# Nanobody design against the ATP synthase epsilon chain

The target was the epsilon chain of ATP synthase from Actinomycetota, a subunit of the enzyme's central stalk. The site lay on a set of beta strands and their adjoining loops, where hydrophobic side chains sat alongside polar and charged ones.

Target sequence: MAAAPMHIEVVSAESHVLSADVTEVYARSVEGEIGILAGHQPAVIALDIAPVRVVLADGTSQRIAVHRGTLFVDQEGQVILLADIAELESEIDPERARKKRADLEQRLEQGEDELLRASLAKQNVRLQVVDDAPTADA

Starting nanobody (VHH): QVQLQESGGGLVQAGGSLRLSCAASGTISNIKLYGWYRQAPGKEREFVATIFKNGLIFYADSVKGRFTISRDNAKNTVYLQMNSLKPEDTAVYYCAVVVKGSTPRLYWGQGTQVTVSS

Co-folded model of the target and the binder:
Amino acid sequence: MAAAPMHIEVVSAESHVLSADVTEVYARSVEGEIGILAGHQPAVIALDIAPVRVVLADGTSQRIAVHRGTLFVDQEGQVILLADIAELESEIDPERARKKRADLEQRLEQGEDELLRASLAKQNVRLQVVDDAPTADA
Amino acid sequence: QVQLQESGGGLVQAGGSLRLSCAASGTISNIKLYGWYRQAPGKEREFVATIFKNGLIFYADSVKGRFTISRDNAKNTVYLQMNSLKPEDTAVYYCAVVVKGSTPRLYWGQGTQVTVSS
């Protein structure tokens, strides 16, 4: 089996981190979708509120719910994702996220609120991760 | 355990300059990067600049050419020189440090207010 050329660390203030050898990283920047493969030029990428998907060295995928973060790529294949909130798909409770989303949608019907809208976006990205996650069919 | 202390914030007129400092203390044996982020009232925290252990530097597009990140490794201190300040630079500025092998790996300072008047 071939060794992976990249390594990702997903870092948050709450120390819920992923540290893994990966072959591919897919993310949504504020300017559109981006894929990072071995040999990518050094870059800093401002992430939108969207899922991040990584392909591990063993070929499996993981999805991470990210609420605005910064993705750094260095010249040696090290990738660092800094986020205030980053949640692995396995850490997300879909029923709780659906209930919170419904509550936030109801509260927003009664008046526009930037903090409520930000909270809703967080639930939406959580649900995108768990609803789009591949089942264990491979 | 890492503690971060920012300083150098304040009130300045547009076009002016400020220099922020952030001193790291505690168990800081393996700092991977220093960073500056900012948060304006009612907005999400956003990236400003970072300097990696190996010297690689990144800036947000909105500050390129105006802000300069630097560090003093002997003092475990990172700096942000902010020139040509604009009212939209008004925010609380936070120092961030990623320490390899610690839990948590990411540490934030308490923040220092920068206010740029027109």

All structures here were modeled, and every effect on binding is a prediction drawn from them, not a measurement. Residues are numbered sequentially along each chain, without an antibody numbering scheme.

In the starting complex, the binder's Phe47, Thr50, Phe52 and Phe58 gathered around target Phe72. From the binder's framework, Tyr37 hydrogen-bonded to target Thr70, and Arg45 formed a salt bridge with target Asp84.

## 1. Position 104

The first design changed Pro104 to Ala in CDR3, where the proline had only grazed target Ser15. Predicted binding improved, and the edit was kept.

Ala104 lay lightly against target Glu9, Val11 and His16, and binder Lys100 gained a salt bridge with target Glu9. Removing the rigid ring may have let the loop settle where that charge pair could form.

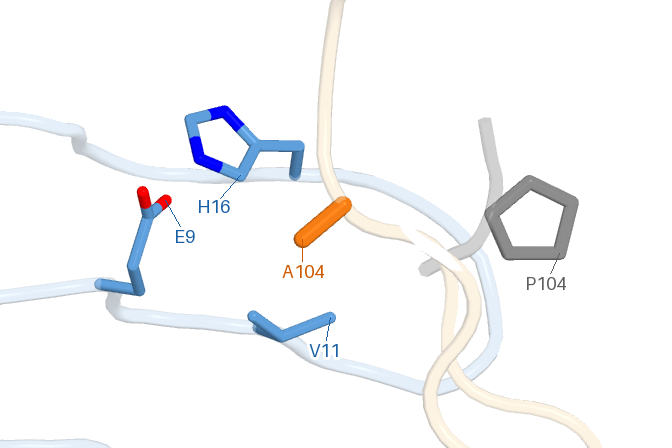
Pro104 to Ala near target Glu9, Val11 and His16, with the old binder laid onto the new pose (old side chain gray, new orange, target residues blue). Dashes in these pictures mark polar contacts in a single prediction; the text counts only contacts that most of the models share.

## 2. Positions 58, 103, 104 and 105

This design combined Phe58 to Tyr, Thr103 to Phe, Ala104 to Ser and Arg105 to Trp. In CDR2, Phe58 had covered target Pro42, Ala43, Val44 and Phe72. In CDR3, Thr103 had rested on target His16, while Ala104 and Arg105 made glancing contacts. Predicted binding was greatly reduced.

Tyr58 kept its packing and hydrogen-bonded to the target backbone at Ala43 and Val73, as Ser104 did at Ser12 and Ala13. Trp105 lay on target Glu9, Val11 and His16, and Phe103 brushed Ser15 and His16. These seemingly favorable contacts did not explain the loss.

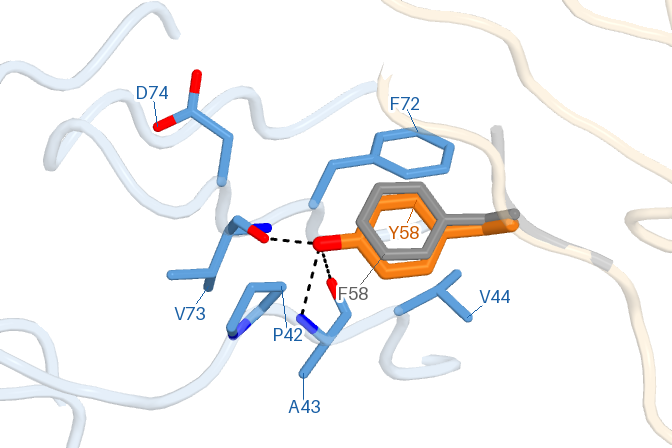
Phe58 to Tyr among target Pro42, Ala43, Val44, Phe72, Val73 and Asp74.

## 3. Position 59

The only edit was Tyr59 to Trp, at a CDR2 residue that just reached target Val44. Predicted binding was essentially unchanged, and Tyr59 stayed. Tryptophan made the same faint contact, so its larger ring probably had little to pack against.

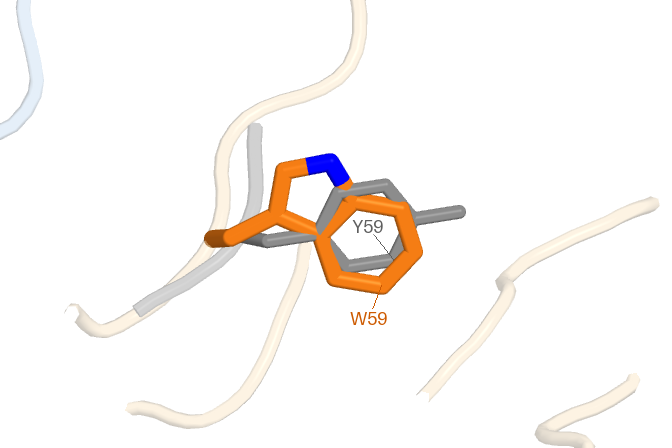
Tyr59 to Trp, with no target residue close enough to be drawn.

## 4. Positions 33, 54, 58 and 103

The edits were Leu33 to His, Asn54 to Tyr, Phe58 to Thr and Thr103 to Tyr. Leu33 in CDR1 had pressed against target Ile80, and Asn54 had skimmed target Asp74 and Glu76. Phe58 had covered the patch around target Val44, and Thr103 had met target His16.

Together they sharply reduced predicted binding. The binder could not be placed reliably, leaving its contacts unknown. Losing hydrophobic packing at positions 33 and 58 was a plausible cause, though no edit was isolated.

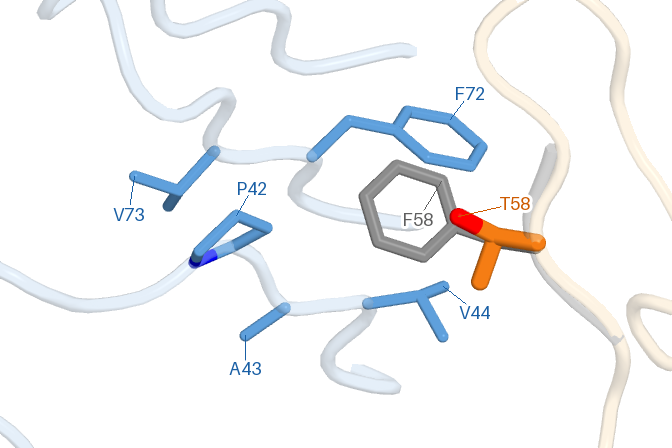
Phe58 to Thr, laid onto the earlier design's pose beside target Pro42, Ala43, Val44, Phe72 and Val73.

## 5. Positions 58, 103 and 106

Phe58 to Arg came with Thr103 to Ser and Leu106 to Tyr. The first two positions had contacted the target's Val44 patch and His16, respectively, and Leu106 had sat against target Ser12, Ala13 and Leu82.

Predicted binding fell steeply, and no dependable pose emerged. A charge on a nonpolar patch, or a bulky ring at position 106, may have been hard to accommodate.

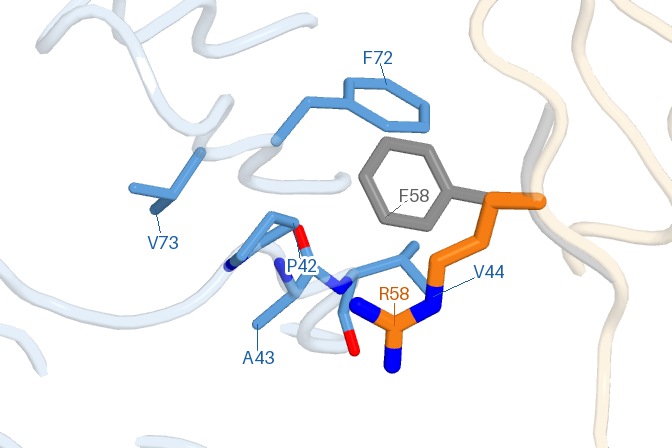
Phe58 to Arg, laid onto the earlier design's pose beside target Pro42, Ala43, Val44, Phe72 and Val73.

## 6. Positions 33, 98 and 106

This design made Leu33 to Val, Val98 to Ile and Leu106 to Ile. Leu33 had touched target Ile80, while Val98 and Leu106 shared target Leu82. The result was a large reduction in predicted binding.

The modeled complex was too uncertain to show contacts. All three side chains remained hydrophobic, which suggested that size and branching mattered in at least one of these places.

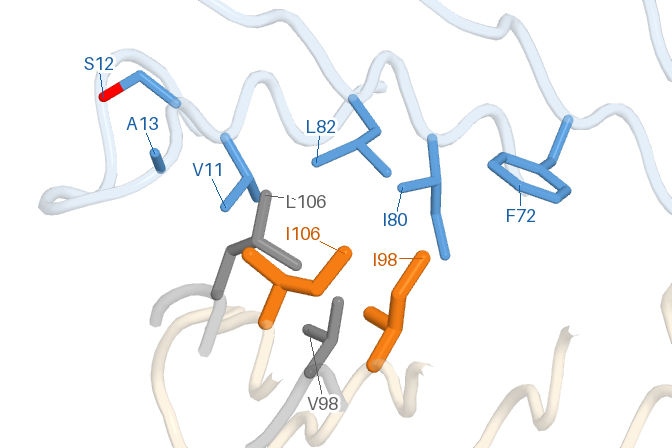
Leu106 to Ile and Val98 to Ile near target Val11, Ser12, Ala13, Phe72, Ile80 and Leu82.

## 7. Positions 33, 52, 56 and 103

Leu33 to Phe, Phe52 to Leu, Leu56 to Val and Thr103 to Ser were made together. On the target, Leu33 had contacted Ile80, Phe52 both Phe72 and Ile80, Leu56 Asp74, and Thr103 His16. Predicted binding was reduced.

Phe33 reached target Phe72 and Leu82, Ser103 stayed on His16, and binder Asn54 gained a hydrogen bond to target Asp74. However, Leu52 and Val56 only grazed the target, and binder Phe47 left target Thr70. Thinner CDR2 packing may have outweighed the gains.

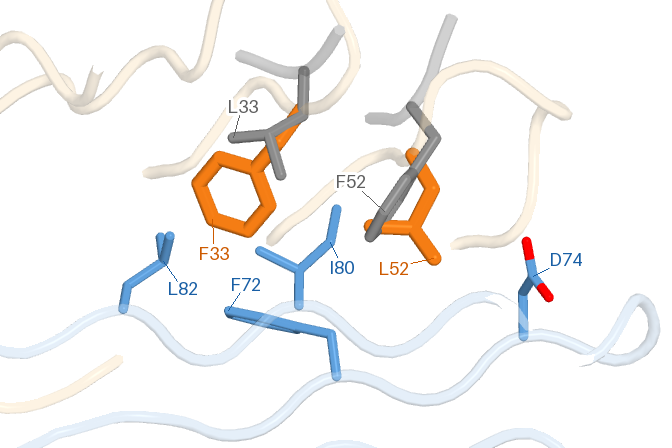
Leu33 to Phe and Phe52 to Leu near target Phe72, Asp74, Ile80 and Leu82.

## 8. Position 50

Thr50 to Ile altered a CDR2 residue that lay against target Phe72. This edit alone reduced predicted binding. Ile50 met the same ring, so the contacts offered no explanation, although space there may have been too tight for a larger side chain.

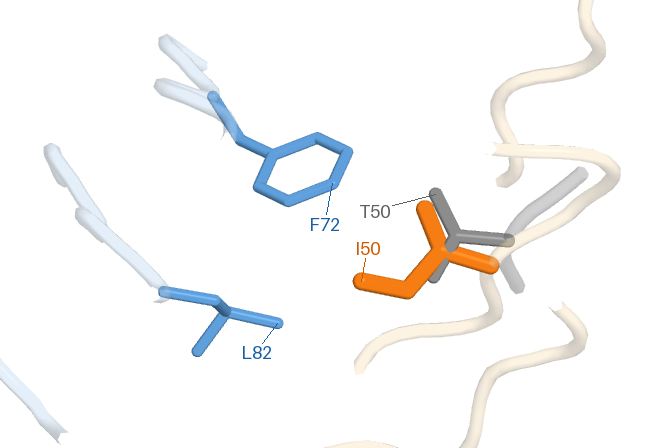
Thr50 to Ile beside target Phe72 and Leu82.

## 9. Positions 31, 54 and 58

The edits were Ile31 to Val, Asn54 to Ser and Phe58 to Met. Ile31 had made no lasting contact, Asn54 had skimmed target Asp74 and Glu76, and Phe58 had covered target Pro42, Ala43, Val44 and Phe72. Predicted binding improved, and all three edits joined Ala104 in the best design so far.

Met58 held the same patch apart from Phe72, Ser54 brushed target Gln75 and Glu76, and Val31 still had no steady partner. Binder Leu33 now reached target Phe72, Tyr37 gained target Leu82 while Val98 lost it, and Lys100 hydrogen-bonded to target Ser19. Flexible methionine may have allowed the surrounding interface to repack.

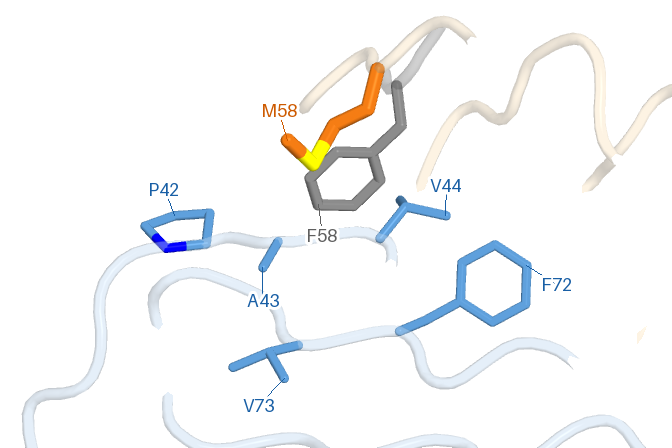
Phe58 to Met among target Pro42, Ala43, Val44, Phe72 and Val73.

## 10. Position 58

Met58 to Phe restored the original residue where methionine had lain across target Pro42, Ala43 and Val44. Against the best design so far, predicted binding was reduced, so Met58 stayed.

The ring regained target Phe72 and binder Val98 returned to target Leu82, but binder Tyr37 and Trp108 both lost Leu82. This reversal isolated a benefit from methionine, perhaps because it let the framework sit closer to the target.

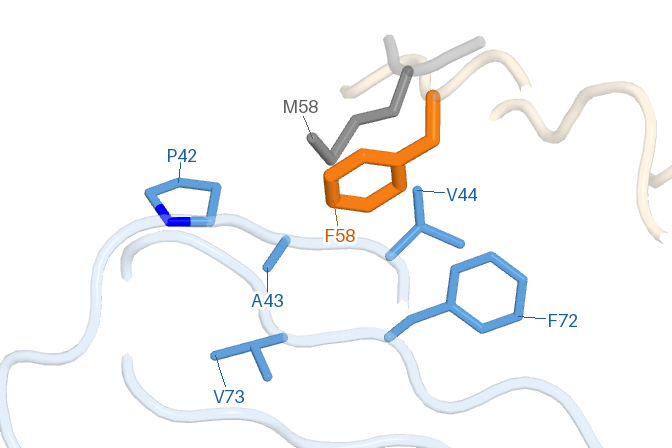
Met58 to Phe among target Pro42, Ala43, Val44, Phe72 and Val73.

## 11. Positions 99, 103, 105 and 106

CDR3 received Val99 to Ile, Thr103 to Lys, Arg105 to Tyr and Leu106 to Ala. Val99 had lacked a steady contact, Thr103 had grazed target His16, and Arg105 had grazed target Val11. Leu106 had packed against target Val11, Ser12 and Leu82. The combination improved predicted binding and became the best design so far.

Lys103 rested on target His16 and Tyr105 on Ser15 and His16, while Ile99 found no steady partner. Ala106 kept target Val11 and formed a backbone-to-backbone hydrogen bond with target Glu14. Binder Ser54 also gained a hydrogen bond to target Asp74. The small alanine may have let the main chains approach, but no single edit could be credited.

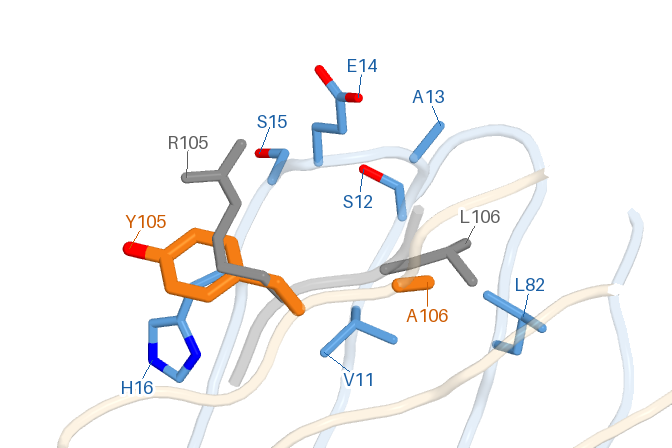
Leu106 to Ala and Arg105 to Tyr alongside target Val11 through His16 and Leu82.

## 12. Positions 50, 52 and 58

CDR2 received Thr50 to Tyr, Phe52 to Val and Met58 to Lys. Thr50 had touched target Phe72, Phe52 had spanned target Val44 and Phe72 through Asp74, and Met58 had covered target Pro42 through Val44. Predicted binding was greatly reduced.

The binder shifted, with Tyr50 on target Thr70 and Phe72, Val52 on Phe72 alone and Lys58 on Val44 alone. Binder Lys43 formed a salt bridge with target Glu114, and binder Glu44 reached target His67 and Ala118. Hydrogen bonds to target Gln78 and Thr70 disappeared, as did Leu33's contact with target Ile80. Reshaping the hydrophobic center probably cost more than the new contacts returned.

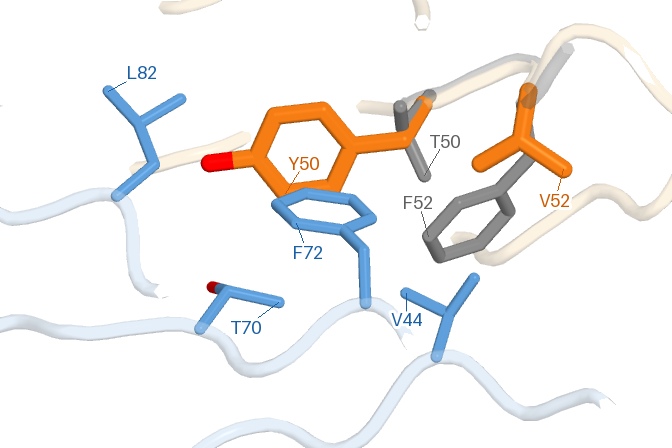
Phe52 to Val and Thr50 to Tyr near target Val44, Thr70, Phe72 and Leu82, with the old binder laid onto the new pose.

## 13. Positions 33, 54 and 98

This design combined Leu33 to Glu, Ser54 to Val and Val98 to Thr. Leu33 had lain against target Phe72 and Ile80, Ser54 had hydrogen-bonded to target Asp74, and Val98 had touched Ile80.

A large drop in predicted binding followed, without a trustworthy pose. Likely contributors were polar groups facing hydrophobic target residues and the loss of the serine hydroxyl.

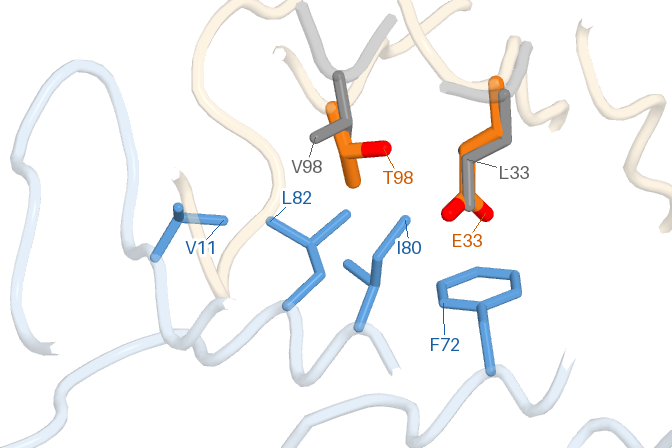
Leu33 to Glu and Val98 to Thr, laid onto the earlier design's pose near target Val11, Phe72, Ile80 and Leu82.

## 14. Position 103

Lys103 to Arg changed a residue resting on target His16. Predicted binding stayed about the same, and lysine was retained. Arginine made the same contact, suggesting that either long, basic side chain could serve.

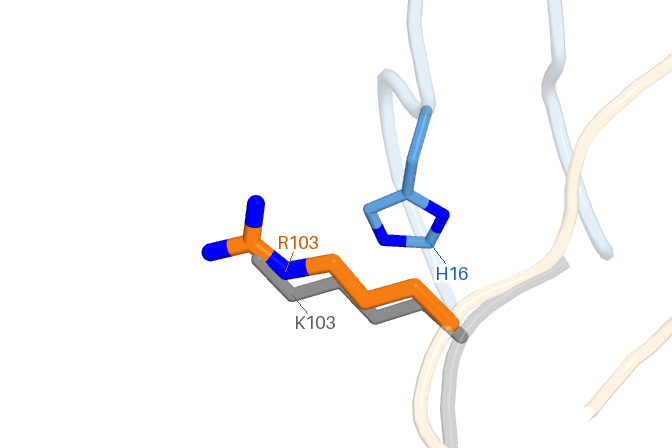
Lys103 to Arg beside target His16.

## 15. Position 105

Tyr105 to Met replaced a ring that lay on target Ser15 and His16. The edit left predicted binding roughly unchanged and was not kept.

Met105 held both contacts and added target Glu14, while binder Ala104 gained a backbone hydrogen bond to target His16. These additions may only have offset the loss of the ring.

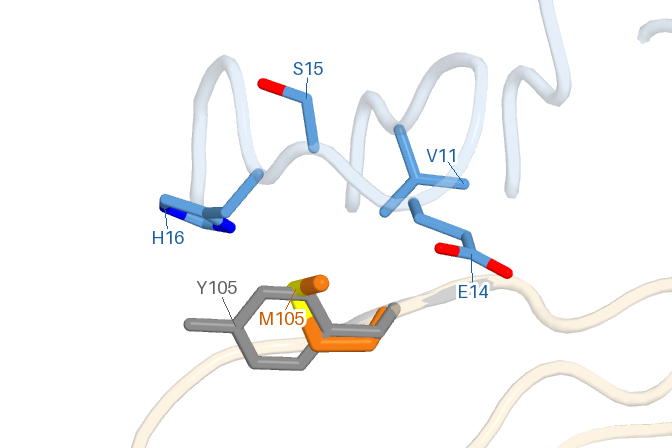
Tyr105 to Met near target Val11, Glu14, Ser15 and His16.

## The final design and what the predictions favored

Design 11 was the best overall, with a confidently modeled interface and greatly improved predicted binding over the start. It carried Ile31 to Val, Asn54 to Ser, Phe58 to Met, Val99 to Ile, Thr103 to Lys, Pro104 to Ala, Arg105 to Tyr and Leu106 to Ala.

Final sequence: QVQLQESGGGLVQAGGSLRLSCAASGTISNVKLYGWYRQAPGKEREFVATIFKSGLIMYADSVKGRFTISRDNAKNTVYLQMNSLKPEDTAVYYCAVVIKGSKAYAYWGQGTQVTVSS

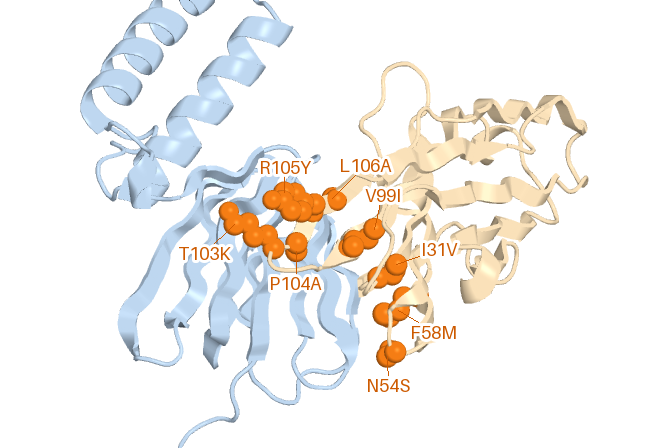
The final complex, with the target pale blue, the binder pale orange and side chains that differ from the start as orange spheres.

The predictions favored hydrophobic cover for target Val44, Phe72, Ile80 and Leu82, supplied by binder Leu33, Phe47, Phe52, Met58, Val98 and Trp108. Single edits supported methionine over phenylalanine at position 58 and threonine over isoleucine at 50. Around this center, binder Lys32, Tyr37 and Ser54 hydrogen-bonded to target Gln78, Thr70 and Asp74, while binder Arg45 and Lys100 paired with target Asp84 and Glu9.

In CDR3, the models preferred alanine to proline at 104. As a group, they also favored a small residue at 106, lysine or arginine at 103, and tyrosine or methionine at 105. They disfavored combinations that put polar or charged residues at 33, 58 or 98, or that shrank Phe52, and extra hydrogen bonds alone did not guarantee better predicted binding.